The target is a DUF4157 domain-containing protein from Flavobacteriaceae, possibly just one domain of it.

Target sequence: MRKIIFIIIASLFFKISQAQQNDAQALFYNVGIHSVFSGIGAVINKKPNDKFGKTFLKGFAQGALGGYLVFESKRLIRTFYREDDFVYVWPSKVLNAAGTSITENAVSNINFWEKWHLNIGFNRFEINTKEKFKLKYRIMPFALAGTIVTASQGKFDFERSLKTGTFVFTTDFISPNRVENARVNGRVPLFTNSVLILNNQAGDDALAHELIHTYQYESFSFVNSYLDKPLNDLFANTESGFLKTYNKIFYTDFNFLVVNALFGIEDLNSNTAFDNFFEREADYYSNRFRFD

Starting binder: EREREREREREREREKERLRKLFRPFLTIFTAIAIIYIIKQAYRYSGKLTPPYLVLILIVVLQAELVAKAFDVYLDNL

Computed backbone of the complex, before any changes:
């Protein structure tokens, strides 16, 4: 187990250091991440009498499906930019949500179809389809905190928010450190990856770039499924009525910690704010084909 | 028979303790990197560490403590 975890962590670092330059590499990254971490999660949640290898392979295969849908959702954002048509954004968002739902189910070692979610900013809508349709609403506390921070720095853009299913803000501020090596392109990303902010003069290439960042946030939601059972146990065994109901009201988005740490690692290894893997991924789905 | 069961139980408890000792430094480093990144973002986009970013850092620290407690519960249930 410890050797397998080390190999997986080392493999993740290799993938983070590589830029996505074509759809084959992009497919491999998305499928690989979701497959591997779904296999690990399934094993962590293995039933006592189930075989280790079979449980891993089931989780791995389900995670491959989830990762494929996530990859295709990012391609739809690229299509949105290339065709200059918002009709692709909501289908992309739904497809992304389906992919991350399948990955979360795989990590939890349940059938890929049992639980579904759609996140609209800090709002998480959930459906359990194994049981007789239980619709659930929860607040993502870190996405809420990030939305408040972003709202303090910009003005709400209702039209783009409606068209994208994402809380979009605009600002006149242009970061000096991001503009030095780039023309004023209107991209001023200051948000958690569940909300975005644009310069007032930003075009749809900047919007597509920032939408990919929100998908990067959603792609790590599977880390929450690793902690789901122990967190429920922790709060269920308390005497506090509030803490017993906490998980009914809140979906704790632990992926905030993971995503900001990963961005931080890449930022430490980069010469500029645009010279990291996550920024290059966002550029791949927003800029590559504007000249074709 | 009972001796073999006690030895297997001691082996599991030793593995749990090794996992705990490995996880805590890792979580601490991850949390520190995330906090440093949030501070850098605050300076990049606000020019200073404003109160909203300070609250966000506090919440990240609290989240990291919650992760640590949840991991301990996970190990206790093995």

All structures here are computed rather than measured, so read every effect on binding as a prediction.

The first candidate mutates the binder's second helix with P52->Y/L66->F/K69->M. L66 rests against the target's L231, F235 and F254, while P52 grazes its V149 and S152, and K69 its L234. Is this variant predicted to bind more tightly than the starting design?

Result: No, predicted binding is far weaker, and no reliable pose emerges. The larger rings may crowd the interface, but the three mutations can't be judged separately. The starting design remains the current lead.

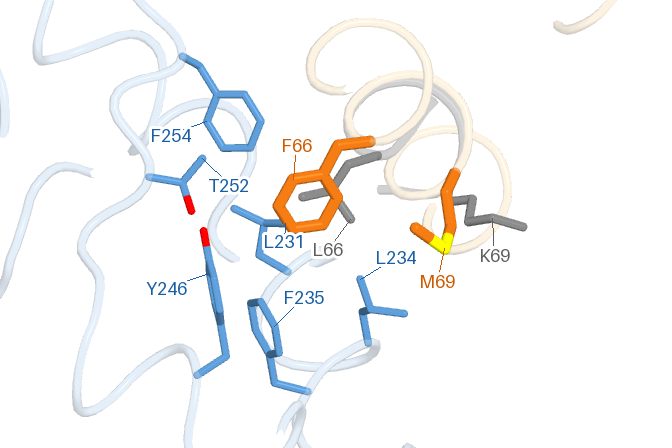
L66->F and K69->M near the target's L231, L234, F235 and F254, with old side chains gray, new ones orange and target residues blue. Here and below, any dashes link polar atoms that lie close in one sampled model; the text counts only contacts that most of the models share.

R18->Y changes a first-helix residue that has no stable contact with the target. True or false: it would impair predicted recognition.

Result: True, modelled recognition suffers. Y18 makes no lasting contact either, though the binder's T31 and A34 lose packing. The contacts don't explain how so remote a change does this.

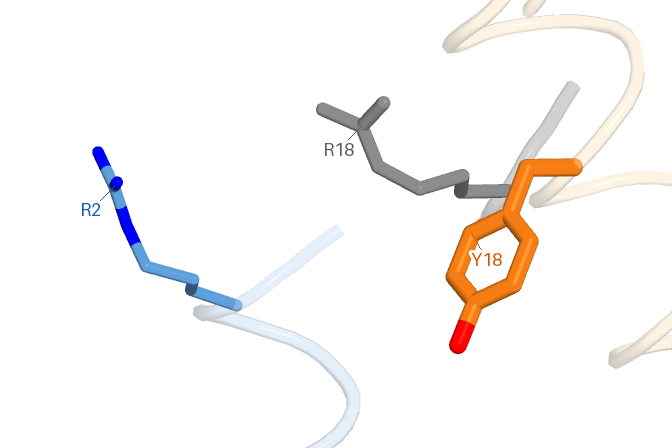
R18->Y, shown with the target's R2.

F30->Y adds a hydroxyl to a first-helix ring lying against the target's V258 and A261. What's the predicted verdict: tighter, looser or the same?

Result: Much looser in the model. Y30 touches the target's L257 and hydrogen-bonds to its V258 backbone, but leaves A261. This greasy patch probably prefers a wholly nonpolar ring.

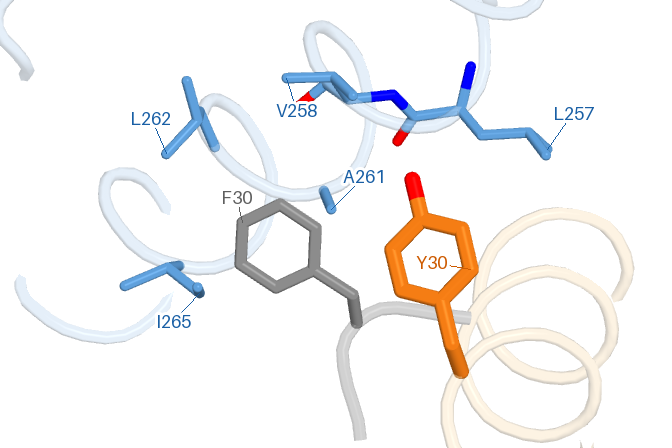
F30->Y beside the target's L257, V258, A261 and I265.

Q41->E puts a charge on the first helix, where Q41 brushes the target's P189 and L190. Is that bad news for predicted binding?

Result: Yes, predicted binding suffers badly. E41 only skims P189, and the binder's S46 loses its hydrogen bond to the target's Q153. A carboxylate may be costly beside this nonpolar stretch of loop.

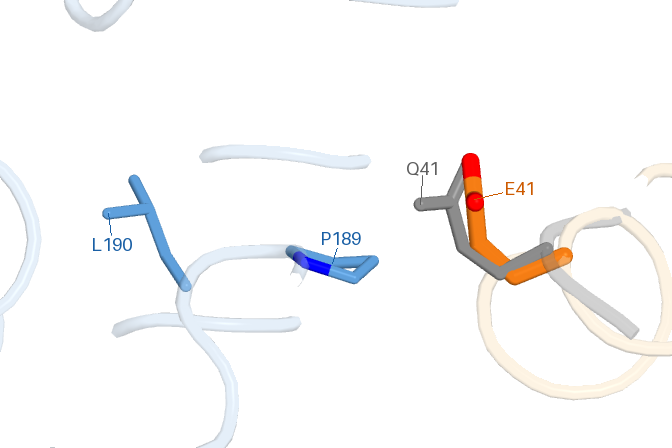
Q41->E next to the target's P189 and L190.

Y37->F/K40->F/L56->F introduces three phenylalanines. Y37 lies across the target's N260, F263, G264 and D267, K40 forms a salt bridge with D267, and L56 touches the target's F256. Which way does predicted binding move?

Result: Sharply downward, with no dependable pose in the model. Removing the salt bridge and tyrosine hydroxyl may deprive D267 of polar partners, though the bulk at binder position 56 could also matter.

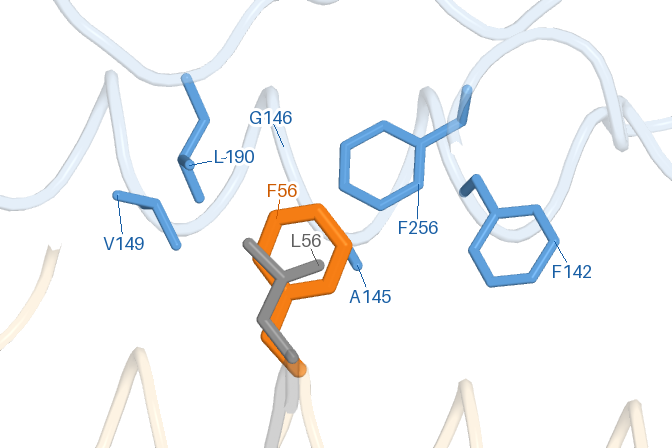
L56->F among the target's F142, A145, V149, L190 and F256.

I59->P places a proline in the second helix, where isoleucine contacts the target's F142. Is this variant expected to bind more tightly than the current lead?

Result: Yes, it is predicted to bind more tightly and becomes the current lead. P59 keeps the F142 contact, and the binder's P52 and L56 settle against the target's V149. Proline usually strains a helix, so perhaps a small bend helps this particular design fit.

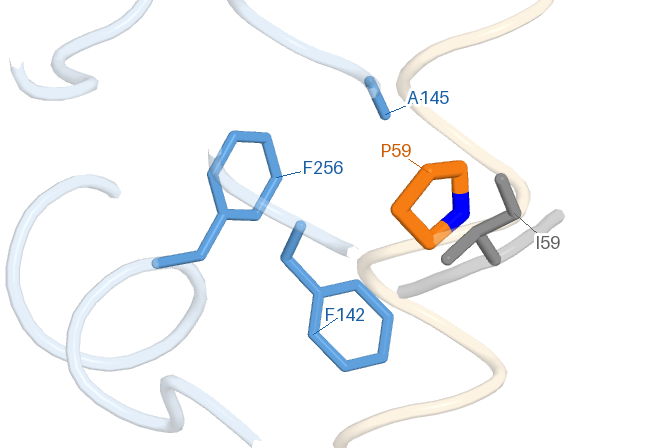
I59->P with the target's F142, A145 and F256.

Y37->I replaces the ring spanning the target's N260, F263, G264 and D267 with a branched side chain. True or false: predicted recognition would be impaired.

Result: True, and severely, as the model finds no convincing pose. Glycine leaves a flat spot on the target's helix, which tyrosine likely covers better than isoleucine can.

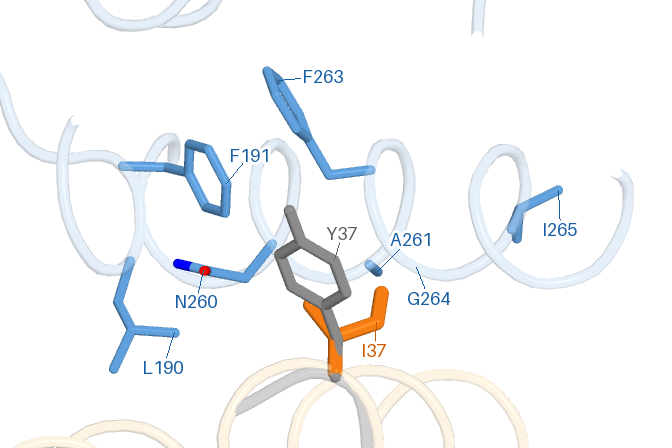
Y37->I, with the variant laid onto the earlier design's pose, near the target's N260, F263 and G264.

R44->V shortens a first-helix residue that forms a salt bridge with the target's D267 and touches its A273. Tighter, looser or the same in the model?

Result: Looser, by prediction. V44 meets the target's R178 instead, and the binder's Y37 also loses touch with D267. The missing charge pair is the likely cost.

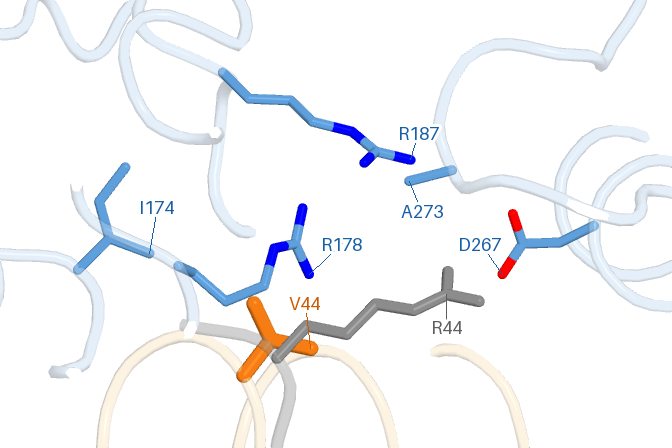
R44->V with the target's R178, D267 and A273.

L56->Q makes a second-helix residue polar, where leucine sits among the target's A145, V149, L190 and F256. Bad news for predicted binding?

Result: No, good news: predicted binding rises, and this becomes the current lead. The binder shifts, with Q56 touching the target's V149, P189 and L190 and hydrogen-bonding to the backbone of its R187 and L190. Glutamine probably satisfies polar groups that leucine cannot.

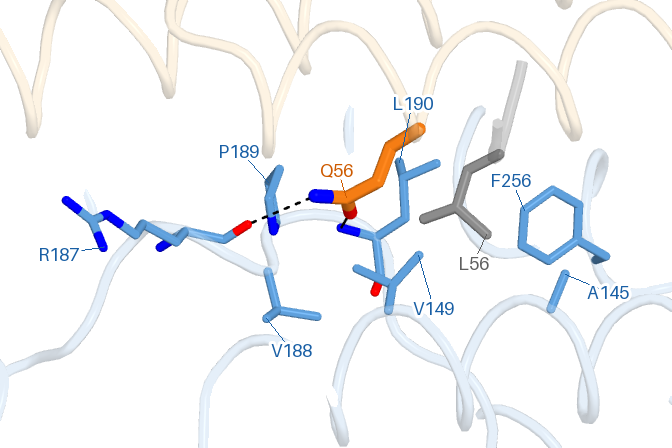
L56->Q among the target's V149, R187, P189, L190 and F256.

Q63->E/L66->Q/N77->K alters the second helix. Q63 nestles against the target's F142, F254, F256 and L257, hydrogen-bonding to the backbone of D253, F256 and L257. L66 now touches the target's F142, and N77 its P230. Where does predicted binding go?

Result: Steeply downward in the model. The pose moves, and E63 keeps only the L257 hydrogen bond. Q66 lies against the target's L231 and F254, while K77 pairs with its D233. Putting polar Q66 on a greasy surface may hurt, but no single mutation can be blamed.

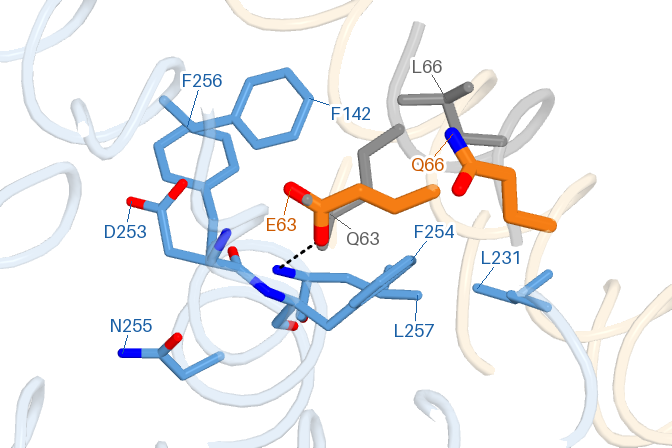
Q63->E and L66->Q near the target's F142, L231, F254 and L257.

Q63->D alone swaps that same glutamine, with its hydrogen bonds to the target's backbone, for a shorter acid. Is the variant predicted to bind more tightly than the current lead?

Result: No, predicted binding is much weaker, and the pose is uncertain. Aspartate lacks glutamine's reach and hydrogen-bond donor, which may matter in this version of the binder.

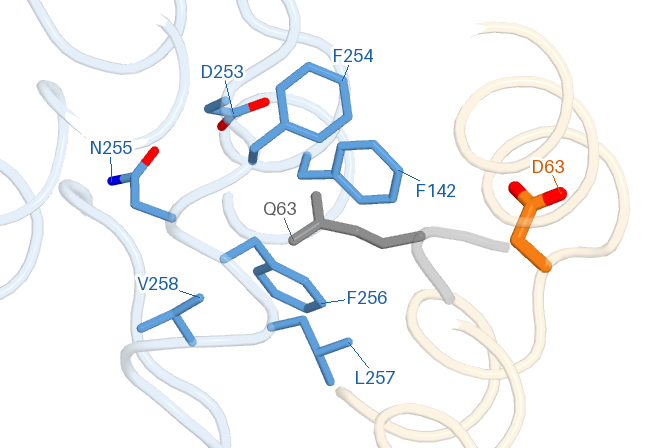
Q63->D, with the variant laid onto the earlier design's pose, beside the target's D253, F254, F256 and L257.

I33->W/P52->M/V67->W adds bulk to both helices. I33 fits against the target's A261, G264 and I265, P52 against its Q153 and R187, and V67 against its F254. True or false: this would impair predicted recognition.

Result: True, modelled recognition falls heavily. W33 retains only A261, M52 moves to the target's I148, V149 and S152, and W67 adds its L227. The binder shifts and its Y37 loses several partners, suggesting that the combined bulk disturbs the fit.

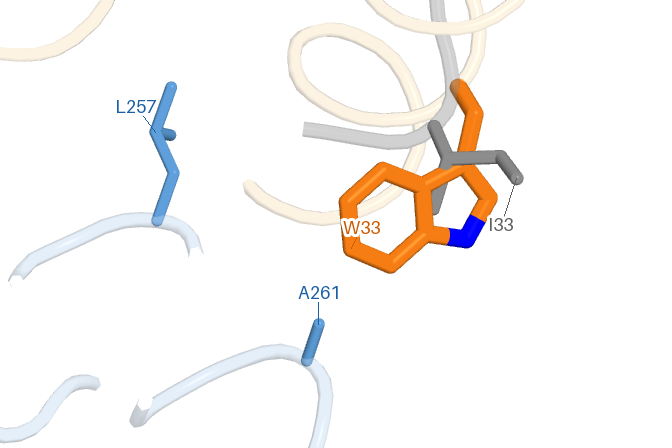
I33->W, with the old binder laid onto the new pose, near the target's L257 and A261.

Y45->T/V60->M/Q63->D combines the aspartate with two other mutations. Y45, on the first helix, touches the target's S175, V179, V184 and G186, V60 touches its F256, and Q63 holds the backbone around F256. Is the predicted verdict tighter, looser or the same?

Result: Looser in the model. T45 is left with a backbone hydrogen bond to S175, M60 extends to the target's L257 and N260, and D63 bonds to the L257 backbone. Lost tyrosine packing may contribute, though it isn't tested alone.

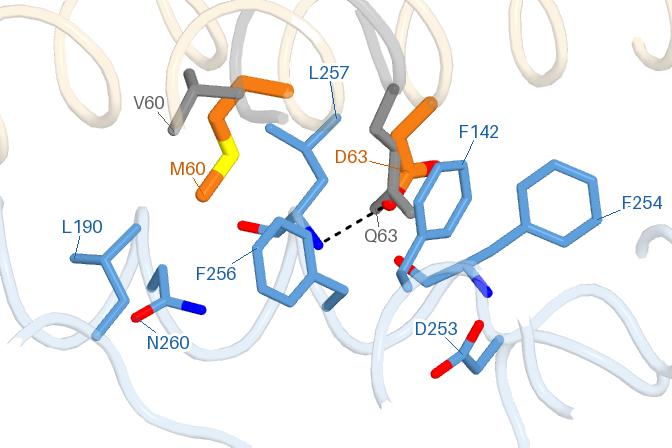
Q63->D and V60->M with the target's F142, F254, F256, L257 and N260.

S46->V changes a first-helix residue that lightly brushes the target's P176 and N177. Is this bad news for predicted binding?

Result: Yes, predicted binding suffers. V46 hardly reaches the target's S175, and the binder's neighboring Y45 loses its backbone hydrogen bond to N177. A branched side chain may sit awkwardly by this loop.

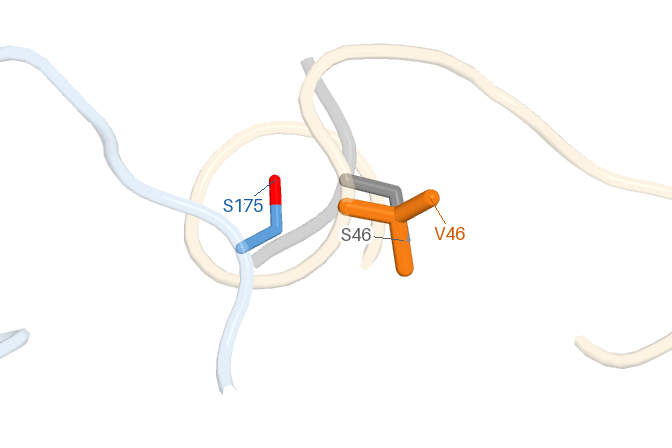
S46->V, with the old binder laid onto the new pose, near the target's S175.

I36->N/P59->I/Q63->D changes a first-helix residue with no regular target contact, restores isoleucine where P59 touches the target's F142 and F256, and again replaces the backbone-bonding Q63. Which way does predicted binding move?

Result: Upward in the model, making this the current lead. N36 grazes the target's L268, I59 adds its A145, and D63 hydrogen-bonds to its L257 backbone while touching F142 and F254. Since Q63->D fared badly alone, its effect evidently depends on context. Perhaps a proline-free helix positions it better, but the credit belongs to the combination.

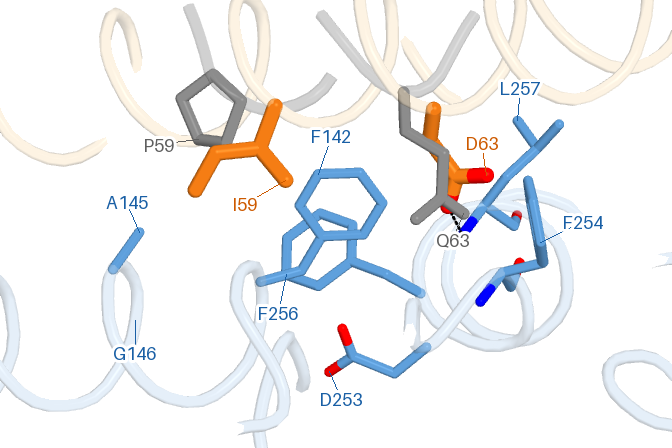
Q63->D and P59->I among the target's F142, A145, F254, F256 and L257.

I38->R/Q56->L/Y74->S touches both helices. I38 rests on the target's N260, and Q56 now hydrogen-bonds to N260 while contacting F191 and F256. Y74 lies against the target's I44 and P230. Is this variant expected to bind more tightly than the current lead?

Result: No, predicted binding is far weaker. R38 hydrogen-bonds to the target's N260 and L190 backbone, but L56 and S74 make only glancing contacts, and the binder's N77 loses its bond to the target's D233. Those losses plausibly outweigh the new bonds.

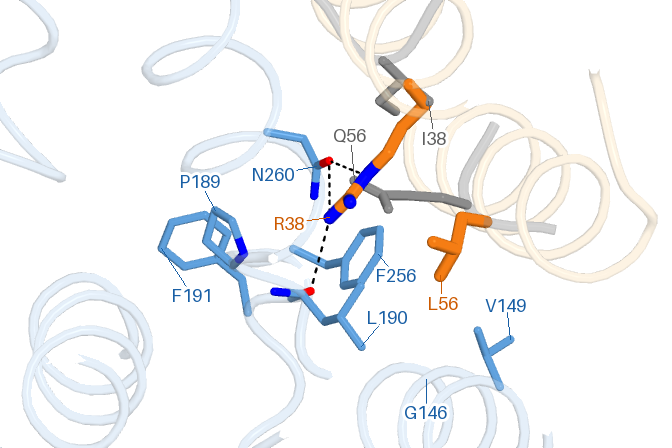
Q56->L and I38->R near the target's L190, F191, F256 and N260.

The best design overall is the I36->N/P59->I/Q63->D candidate. It differs from the start by I36->N/L56->Q/Q63->D and is predicted to bind far better, with a confidently modelled interface.

Final binder: EREREREREREREREKERLRKLFRPFLTIFTAIAINYIIKQAYRYSGKLTPPYLVQILIVVLDAELVAKAFDVYLDNL

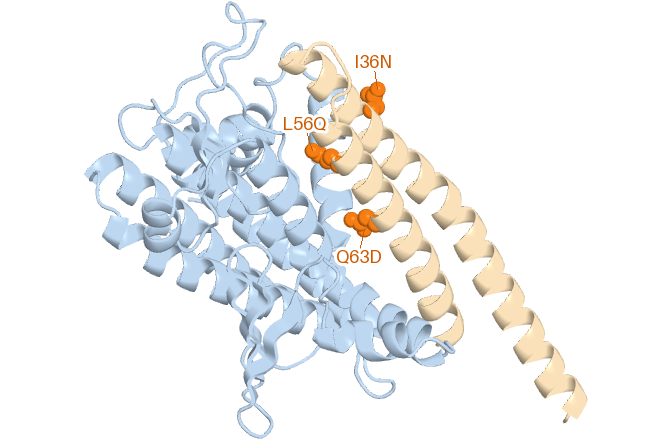
The final complex, with the target pale blue, the binder pale orange and side chains that differ from the start as orange spheres.

The predictions favor a binder whose first helix follows the target from L257 to D267. That means nonpolar F30 and I33, small A34, a broad ring at Y37, and positive K40 and R44 facing the target's D267.

On the second helix, they favor glutamine at 56, able both to pack and to hydrogen-bond. The binder's I59, V60, L66 and V67 cover the target's F142, F254 and F256, while V73 and Y74 meet its P230, and N77 bonds to its D233. Position 63 offers a polar group to the backbone at the target's L257, with aspartate favored only alongside N36 and I59.

In the binder, the predictions argue against a hydroxyl at 30, an acid at 41, isoleucine at 37, valine at 44 or 46, tyrosine at 18, and several bulky additions at once.